# Reading an antibody interface, mutation by mutation

Our target was a PqqD family protein from Tolumonas.

Target sequence: MFLVRNPDVPSTEMKGEHVVMDLVSGKYFSLQGTAGVIWQLLSSPHTEAELVTKLAQQYQLDEANCYHDTHPFLEQLLAKGLIVQRD

Starting antibody Fv, numbered sequentially along each chain: VH: EVQLVESGAEVKKPGSSVKVSCMASGGRFRPPISSWVRQAPGQGLEWMGGIFPIFGIINYAQKFQGRVTITADASTSTVYMELSSLRSEDTAVYYCARFVPEEEGGMYESRTFVWGQGTTVTVSS VL: QSALTQPASLSGSPGQSITISCSGSSSDVGGLNYVSWYQQHPGKAPKLIIYDVSNRPSGVSDRLSGSKSGTTASLTISGLQAEDEADYYCSSSAKGLIWVFGGGTKLTVL

Predicted structure:
């Protein structure tokens, strides 16, 4: 099960933050720091395990702790329709 | 905490153009993502168009297509609306509005919609 | 012609509850998932009172609530007070980043 950016949700990077636009609601989101790194990684499909491994390596974190921090955020991105699941 | 300040009232002749400015001050997040809404005397609110310059997106309501131009200057946090070929029916208060982001769950989400004070444009011969 | 239909006027007595409806008349308003409500007193700019159907911005009284059912959104004001006398507008995003407003409802408190 792969996660990836919703192709109908444009985004751009400005001064170290990603600005993400929901074209249906007209809302926008700003993702900075770790949230921005996750958004950048999801420009291509990743499993959650792949994301956690990469983030744990980048931030020198235990993978279990990294999973506990990352999972709720990914669920929010899914619930808001900013990312999608693929087979 | 974000405030939108519009330019002053204008009196215009038919056939001319008007350009209204809207400057944002205060708040932490200030991309010039804005909408323009007008209200003729005694009438309801009418969306004219909006600009999302960081995405290169500009949308106009069909009624105003060809007469309205919306532009932005990110360096001054200012958005402009220019309406050409003015008629008496264009007499209205012109409002700018924008979403203001709030933090939730590790990201900032636009939630509140803040309005400028309005600019009265009177078109009369 | 608006894709969102509101009653032109409503009235209620102090202390009562009143509900203002906002009905979609076009599929382009997307089932009203992102409806906002605005209150406008005479001579003032509109003020956001409800966003995303049912959420209140900070500083908005809990006497005001929003809901939807099907293609109809509703604004309910309980415990009516004189200060609630105003014009009320619903608004929604439409497909393609277009915003639409209802025709407005003049609320009178008698």
């Amino acid at each position: 099960m792969f996660l990836v950016r919703n192709p109908d949700v444009p985004s751009t990077e400005m001064k170290g933050e990603h600005v993400v636009m929901d074209l249906v609601s007209g809302k926008y989101f700003s993702l900075q720091g770790t949230a921005g790194v996750i958004w950048q990684l999801l420009s291509s499909p990743h499993t959650e395990a792949e994301l956690v491994t990469k983030l744990a390596q980048q931030y020198q974190l235990d993978e279990a702790n990294c999973y506990h921090d990352t999972h709720p955020f990914l669920e929010q991105l899914l619930a808001k329709g900013l990312i999608v699941q693929r087979d | 905490e974000v405030q939108l300040v519009e330019s002053g009232a204008e009196v215009k002749k038919p056939g001319s153009s008007v350009k209204v400015s809207c400057m944002a001050s205060g708040g932490r997040f200030r991309p010039p993502i804005s909408s323009w809404v007008r209200q003729a005397p005694g009438q309801g609110l009418e969306w004219m168009g909006g600009i999302f310059p960081i995405f290169g997106i500009i949308n106009y309501a069909q009624k105003f297509q060809g007469r309205v131009t919306i532009t932005a200057d990110a360096s001054t946090s200012t958005v402009y609306m220019e309406l050409s070929s003015l008629r008496s029916e264009d007499t209205a208060v012109y409002y700018c509005a924008r979403f203001v982001p709030e933090e939730e769950g590790g990201m900032y989400e636009s939630r509140t919609f803040v309005w400028g004070q309005g600019t009265t444009v009177t078109v009369s011969s | 012609q608006s894709a969102l239909t509101q009653p032109a006027s409503l009235s209620g007595s102090p202390g009562q509850s009143i509900t203002i409806s906002c009905s979609g008349s076009s599929s382009d308003v997307g089932g009203l998932n992102y409806v906002s409500w605005y209150q406008q007193h005479p001579g003032k700019a509109p003020k956001l009172i409800i966003y995303d159907v049912s959420n209140r911005p900070s500083g908005v009284s809990d006497r005001l609530s929003g809901s939807k059912s099907g293609t109809t959104a509703s604004l309910t004001i309980s415990g009516l007070q004189a200060e609630d006398e105003a014009d009320y507008y619903c608004s929604s995003s439409a497909k393609g980043l277009i915003w639409v407003f209802g025709g407005g409802t003049k609320l009178t408190v008698l």

Every structure and effect here was computed by comparing predicted interfaces, and none was measured.

## 1. Heavy Phe99→Ile

We began in CDR-H3 with heavy Phe99→Ile, which was predicted to be neutral. Phenylalanine had only grazed target Gly26 and Tyr28. Isoleucine packed against Tyr28, and heavy Ser110 gained a backbone hydrogen bond to target Lys27. Those gains brought no clear advantage, so the starting design stayed.

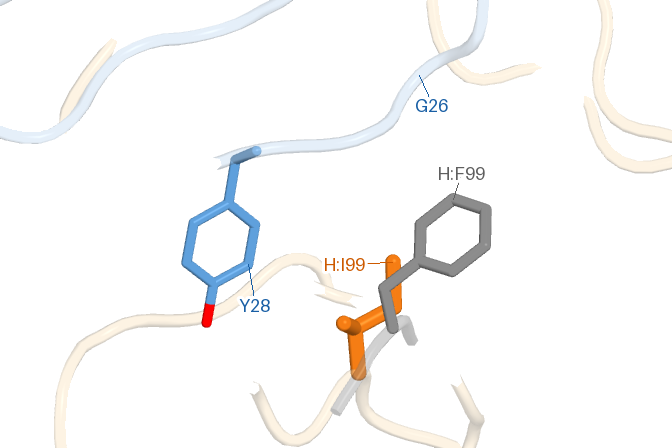
Heavy Phe99→Ile beside target Gly26 and Tyr28, with the old side chain gray, the new one orange and target residues blue. These views use one predicted model apiece and draw its polar contacts as dashes; the discussion ignores those that don't recur across predictions.

## 2. Heavy Pro101→Leu

Heavy Pro101→Leu was predicted to stabilize the complex greatly, and became the best design so far. Both residues packed against target Tyr28. The new contacts lay farther along CDR-H3: heavy Glu104 made a backbone hydrogen bond to target Gln76, and heavy Met107 reached target Leu31. Perhaps removing proline's constraint let this version of the loop settle differently.

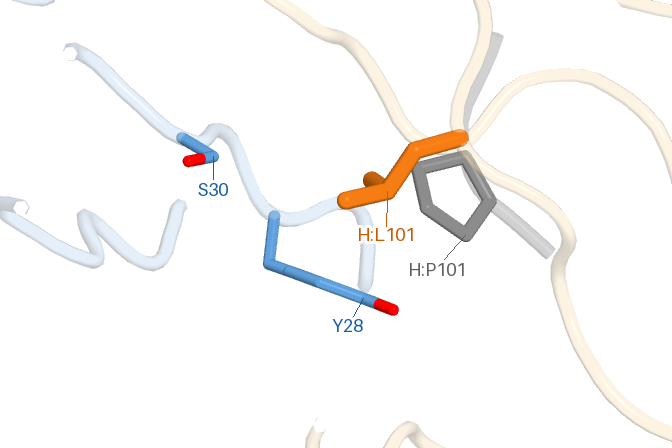
Heavy Pro101→Leu with target Tyr28 and Ser30.

## 3. Heavy Glu109→Tyr

Next came heavy Glu109→Tyr, predicted to be strongly deleterious. Look at what this CDR-H3 glutamate had done: it lay against target Phe29 and formed salt bridges with target Lys27 and Lys80, linking a strand to a helix. The candidate could not be placed reliably, plausibly because an uncharged ring cannot replace that pairing.

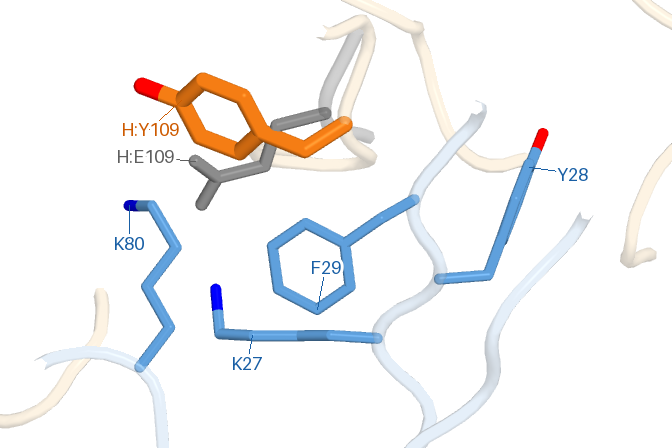
Heavy Glu109→Tyr among target Lys27, Tyr28, Phe29 and Lys80.

## 4. Heavy Tyr108→His

One residue earlier, heavy Tyr108→His was predicted to weaken binding sharply. Yet histidine kept the same backbone-to-backbone hydrogen bond with target Ser30. The contacts did not explain the loss.

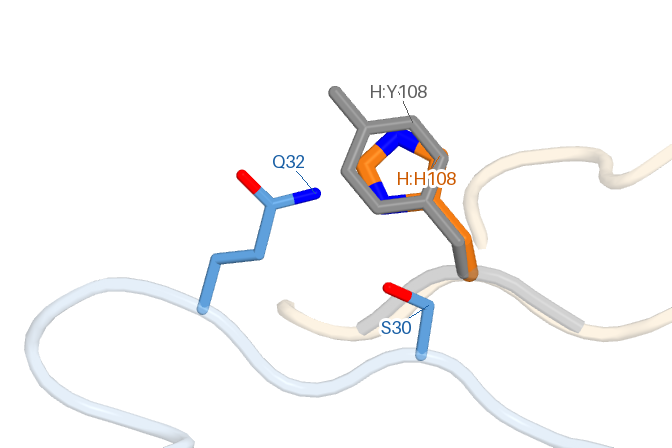
Heavy Tyr108→His near target Ser30 and Gln32.

## 5. Heavy Phe55→His and Tyr108→His

Combining heavy Phe55→His with heavy Tyr108→His was predicted to destabilize the complex severely, leaving its arrangement uncertain. In CDR-H2, Phe55 had covered target Pro10, Ser11, Thr12, Val19 and Met21. A smaller, polar ring may suit that partly greasy patch poorly, but His108 had already been costly alone, so we could not assign His55 its share.

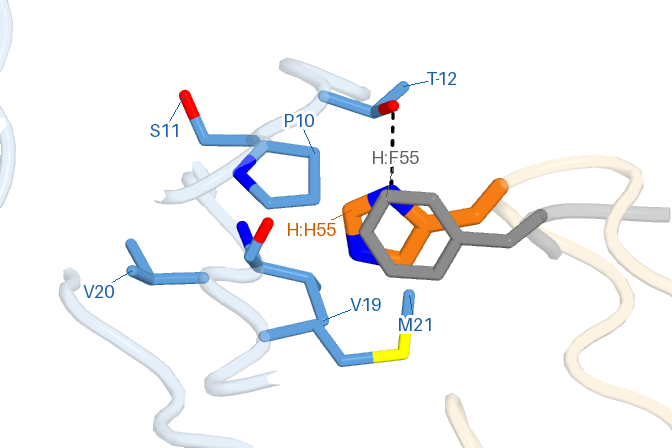
Heavy Phe55→His with target Pro10, Ser11, Thr12, Val19, Val20 and Met21.

## 6. Heavy Gly105→Phe and Tyr108→Glu

Heavy Gly105→Phe together with heavy Tyr108→Glu was predicted to be highly deleterious. Gly105 had brushed target Phe73 and Gln76, while Tyr108 had bonded to the backbone of target Ser30. No dependable placement emerged. Added bulk beside the helix or added charge beside the strand could have been responsible.

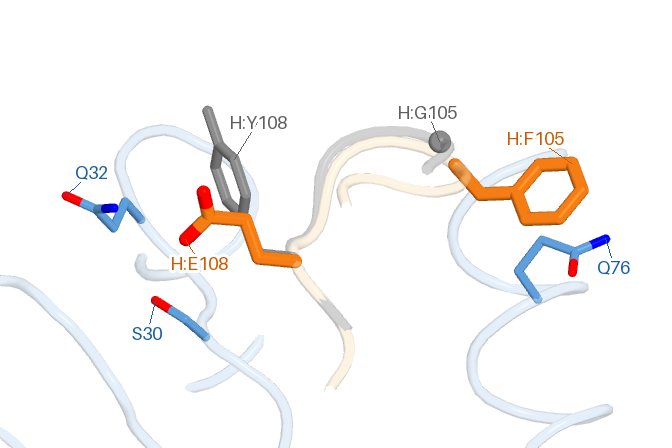
Heavy Tyr108→Glu and Gly105→Phe near target Ser30, Gln32 and Gln76.

## 7. Heavy Phe52→Trp and light Tyr34→Leu

Across the chains, heavy Phe52→Trp with light Tyr34→Leu was predicted to weaken binding greatly. In CDR-H2, tryptophan kept target Met21 but lost Tyr28. In CDR-L1, leucine kept target Ser25 but lost Lys27. Light Ser93 traded its hydrogen bond to Ser25 for simple packing, and heavy Ile57 left Met21. Either size change might have disturbed the fit.

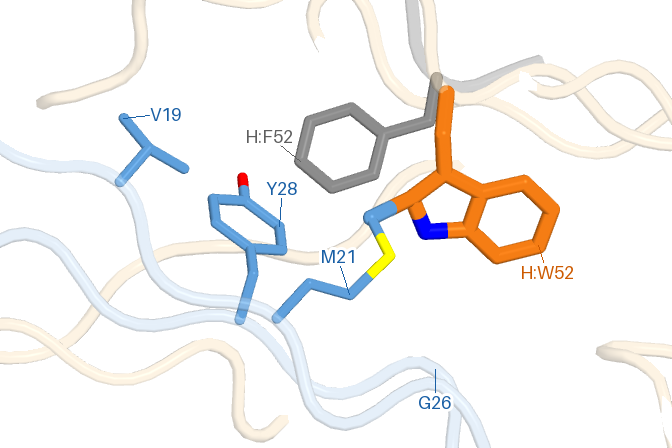
Heavy Phe52→Trp with target Val19, Met21, Gly26 and Tyr28.

## 8. Heavy Phe55→Leu

On its own, heavy Phe55→Leu was predicted to destabilize the complex. Leucine still met target Ser11, Thr12 and Met21, but no longer Pro10 or Val19, and heavy Ile33 replaced heavy Ile57 against Met21. Hydrophobicity alone seemed insufficient, and the patch probably needed the breadth of phenylalanine's ring.

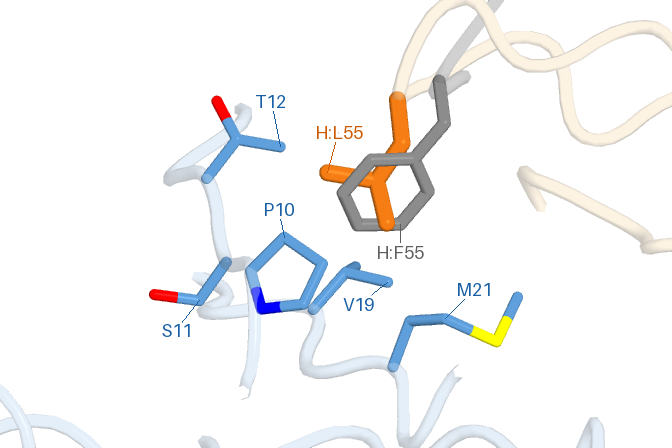
Heavy Phe55→Leu against target Pro10, Ser11, Thr12, Val19 and Met21.

## 9. Light Tyr34→Phe and Asp52→Leu

Light Tyr34→Phe plus light Asp52→Leu was predicted to be severely deleterious. Tyr34 had rested on target Ser25 and Lys27, and Asp52, in CDR-L2, had formed a salt bridge with that lysine. The candidate's position became uncertain. Stripping polar groups from around a positive charge was a likely cause, though neither mutation was tested alone.

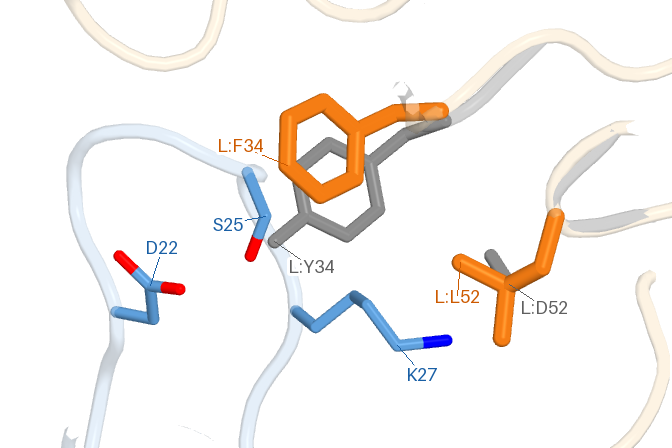
Light Tyr34→Phe and Asp52→Leu, laid onto the earlier design's pose, near target Asp22, Ser25 and Lys27.

## 10. Heavy Met107→Leu and Ser110→Asp

Back in CDR-H3, heavy Met107→Leu with heavy Ser110→Asp was predicted to destabilize the complex greatly, and gave no trustworthy structure. Met107 had nestled among target Phe29, Leu31, Phe73, Gln76, Leu77 and Lys80. Ser110 had hydrogen-bonded along target Lys27 and Tyr28. This pair could not tell us which change mattered more.

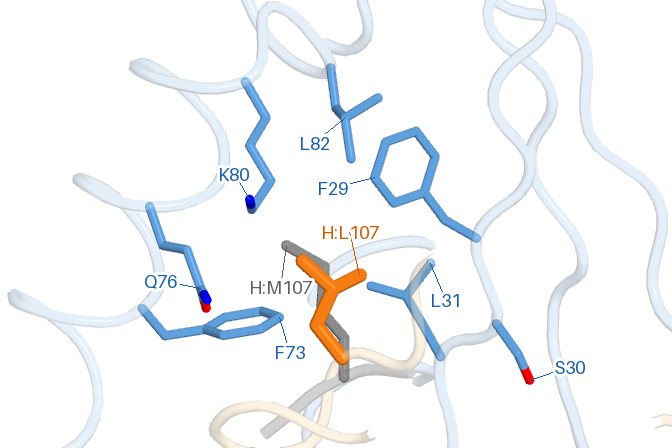
Heavy Met107→Leu among target Phe29, Ser30, Leu31, Phe73, Gln76, Lys80 and Leu82.

## 11. Heavy Ser110→Thr

What about heavy Ser110→Thr alone? It was predicted to weaken binding drastically, and the antibody could not be positioned with confidence. Serine had lain close along the target strand, pairing backbones with Tyr28 and also bonding to that backbone through its side chain. Threonine keeps the hydroxyl, so its extra methyl group probably lacked room.

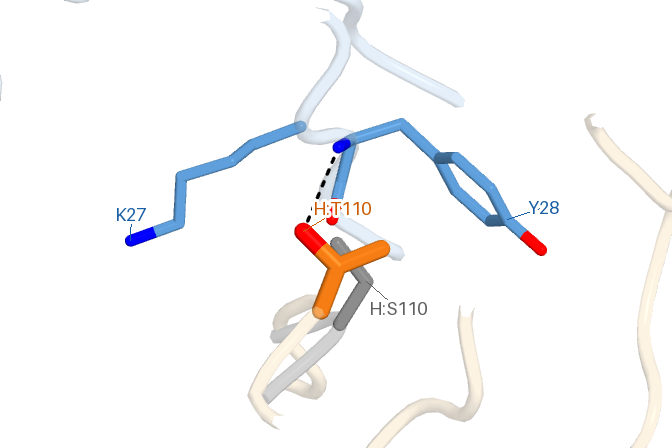
Heavy Ser110→Thr beside target Lys27 and Tyr28.

## 12. Heavy Phe52→Tyr and Phe55→Tyr

Heavy Phe52→Tyr and Phe55→Tyr together were predicted to be strongly deleterious. Tyr55 gained hydrogen bonds to the backbone of target Val19 and Met21, but gave up packing on Thr12 and Val19. Tyr52 lost target Tyr28, while heavy Ile57 and light Leu97 left Met21. The new hydrogen bonds apparently could not repay the lost packing.

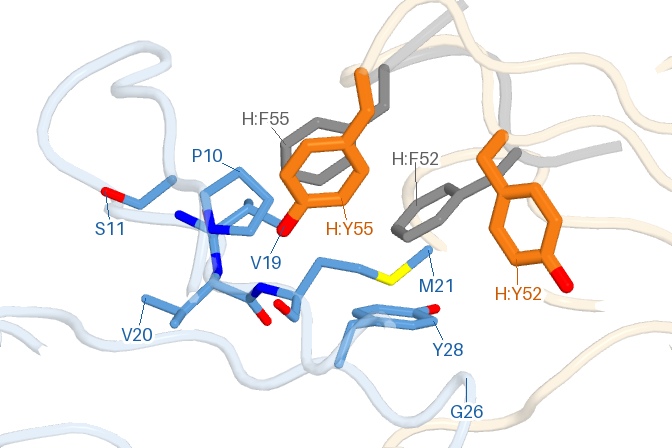
Heavy Phe55→Tyr and Phe52→Tyr with target Pro10, Ser11, Val19, Val20, Met21, Gly26 and Tyr28.

## 13. Heavy Phe99→Leu and Gly106→Pro

Heavy Phe99→Leu with heavy Gly106→Pro was predicted to strengthen binding, and both were carried into the best design so far. Leu99 kept the packing on target Tyr28 and added a backbone hydrogen bond to it. Where glycine had skimmed target Ala35 and Phe73, proline packed against Phe73, perhaps also stiffening the loop. Light Leu97 lost target Leu23. The benefit belonged to the pair, since neither mutation was isolated.

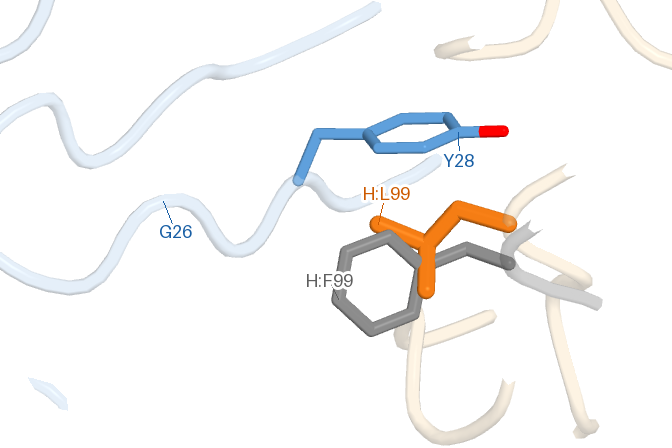
Heavy Phe99→Leu beside target Gly26 and Tyr28.

## 14. Heavy Pro31→Ile and Leu101→Pro

Heavy Pro31→Ile with heavy Leu101→Pro was predicted to be beneficial, and this candidate became the best design so far. Position 31, in CDR-H1, made no stable target contact before or after, and position 101 still packed on target Tyr28, so the contacts offered no explanation. Notice that this undid the mutation from candidate 2. The preference at 101 may depend on the surrounding loops.

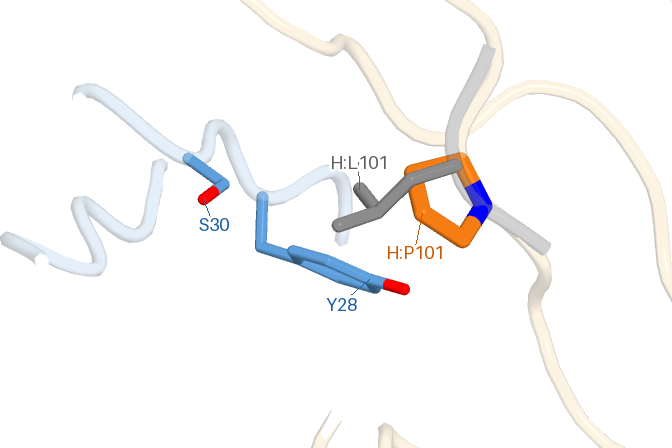
Heavy Leu101→Pro with target Tyr28 and Ser30.

## 15. Heavy Pro101→Phe and Tyr108→Thr

Heavy Pro101→Phe paired with heavy Tyr108→Thr was predicted to weaken binding. Phenylalanine extended from target Tyr28 to Phe29 and Ser30, and threonine preserved the backbone bond to Ser30. But salt bridges disappeared between heavy Arg30 and target Glu17, and between heavy Glu104 and target Lys80. Those losses may have outweighed the wider packing.

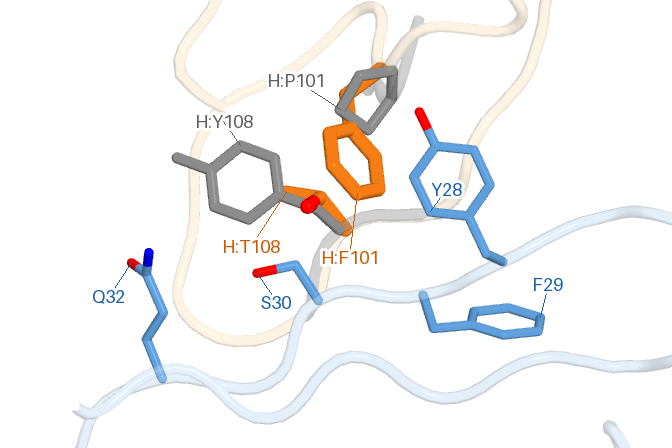
Heavy Tyr108→Thr and Pro101→Phe with target Tyr28, Phe29, Ser30 and Gln32.

## 16. Light Ser93→Thr

In CDR-L3, light Ser93→Thr was predicted to be neutral and was not kept. Either hydroxyl bonded to the backbone of target Ser25. Light Lys95 gained target Leu23, while heavy Ile57 and light Leu97 lost target Met21. Unlike heavy position 110, this site seemed to have room for a methyl group.

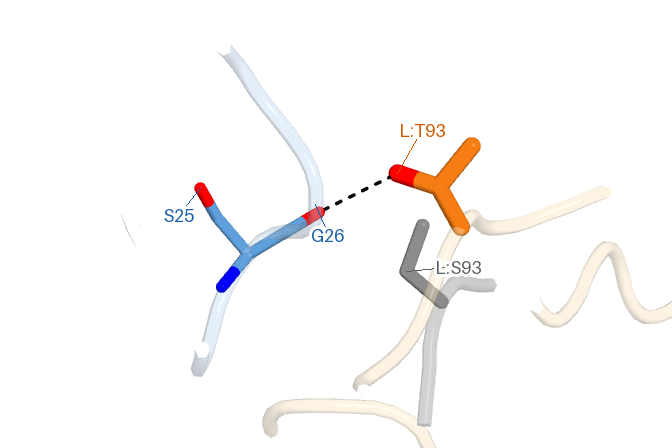
Light Ser93→Thr beside target Ser25 and Gly26.

## 17. Heavy Met107→Leu

Heavy Met107→Leu, now alone, was predicted to destabilize the complex markedly. Leucine kept target Phe29, Leu31, Gln76 and Leu77 and gained Leu82, but lost Phe73 and Lys80. Heavy Glu104 lost its salt bridge to Lys80, and heavy Ser110 its bond to target Lys27. Methionine's flexible, unbranched chain probably fitted this pocket in a way leucine could not.

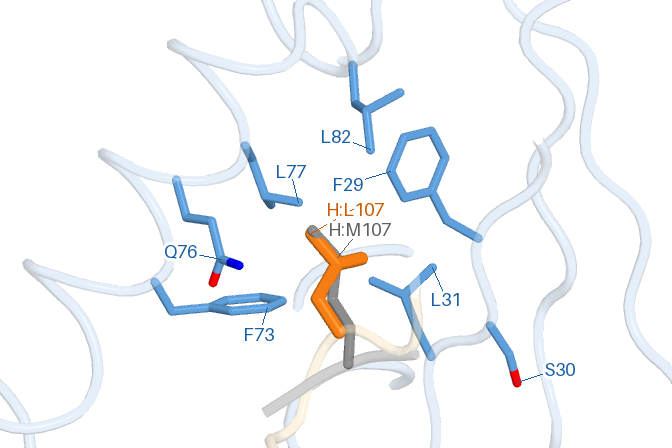
Heavy Met107→Leu among target Phe29, Ser30, Leu31, Phe73, Gln76, Leu77 and Leu82.

## What this target wants from a binder

The best design overall was candidate 14, carrying heavy Pro31→Ile, Phe99→Leu and Gly106→Pro. It was predicted to bind far more strongly than the start, with a confidently modelled interface.

Final sequence: VH: EVQLVESGAEVKKPGSSVKVSCMASGGRFRIPISSWVRQAPGQGLEWMGGIFPIFGIINYAQKFQGRVTITADASTSTVYMELSSLRSEDTAVYYCARLVPEEEGPMYESRTFVWGQGTTVTVSS VL: QSALTQPASLSGSPGQSITISCSGSSSDVGGLNYVSWYQQHPGKAPKLIIYDVSNRPSGVSDRLSGSKSGTTASLTISGLQAEDEADYYCSSSAKGLIWVFGGGTKLTVL

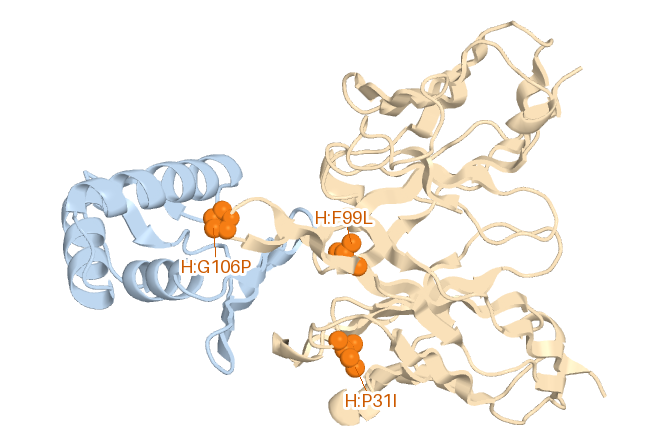
The whole final complex, with the target pale blue, the binder pale orange and side chains that differ from the start as orange spheres.

So what did the predictions favor? Above all, a CDR-H3 lying along the target strand from Lys27 to Ser30. That meant a small serine at heavy 110, tyrosine at heavy 108, and methionine at heavy 107 between strand and helix. Heavy Leu99 and Pro106 were favored together, against target Tyr28 and Phe73, while the choice at heavy 101 varied with context.

The predictions also favored acidic partners for target Lys27 and Lys80, supplied by heavy Glu109, heavy Glu104 and light Asp52. In CDR-H2, they favored phenylalanine at heavy 55 over target Val19 and Met21. Heavy Phe52 and light Tyr34 looked worth keeping too, although each was changed only in pairs.

The changes to avoid, by these predictions, were removing those charges, branching at heavy 107 or 110, replacing heavy Tyr108, and shrinking or adding polarity to the CDR-H2 rings. A new contact was no guarantee of improvement, especially when established ones gave way.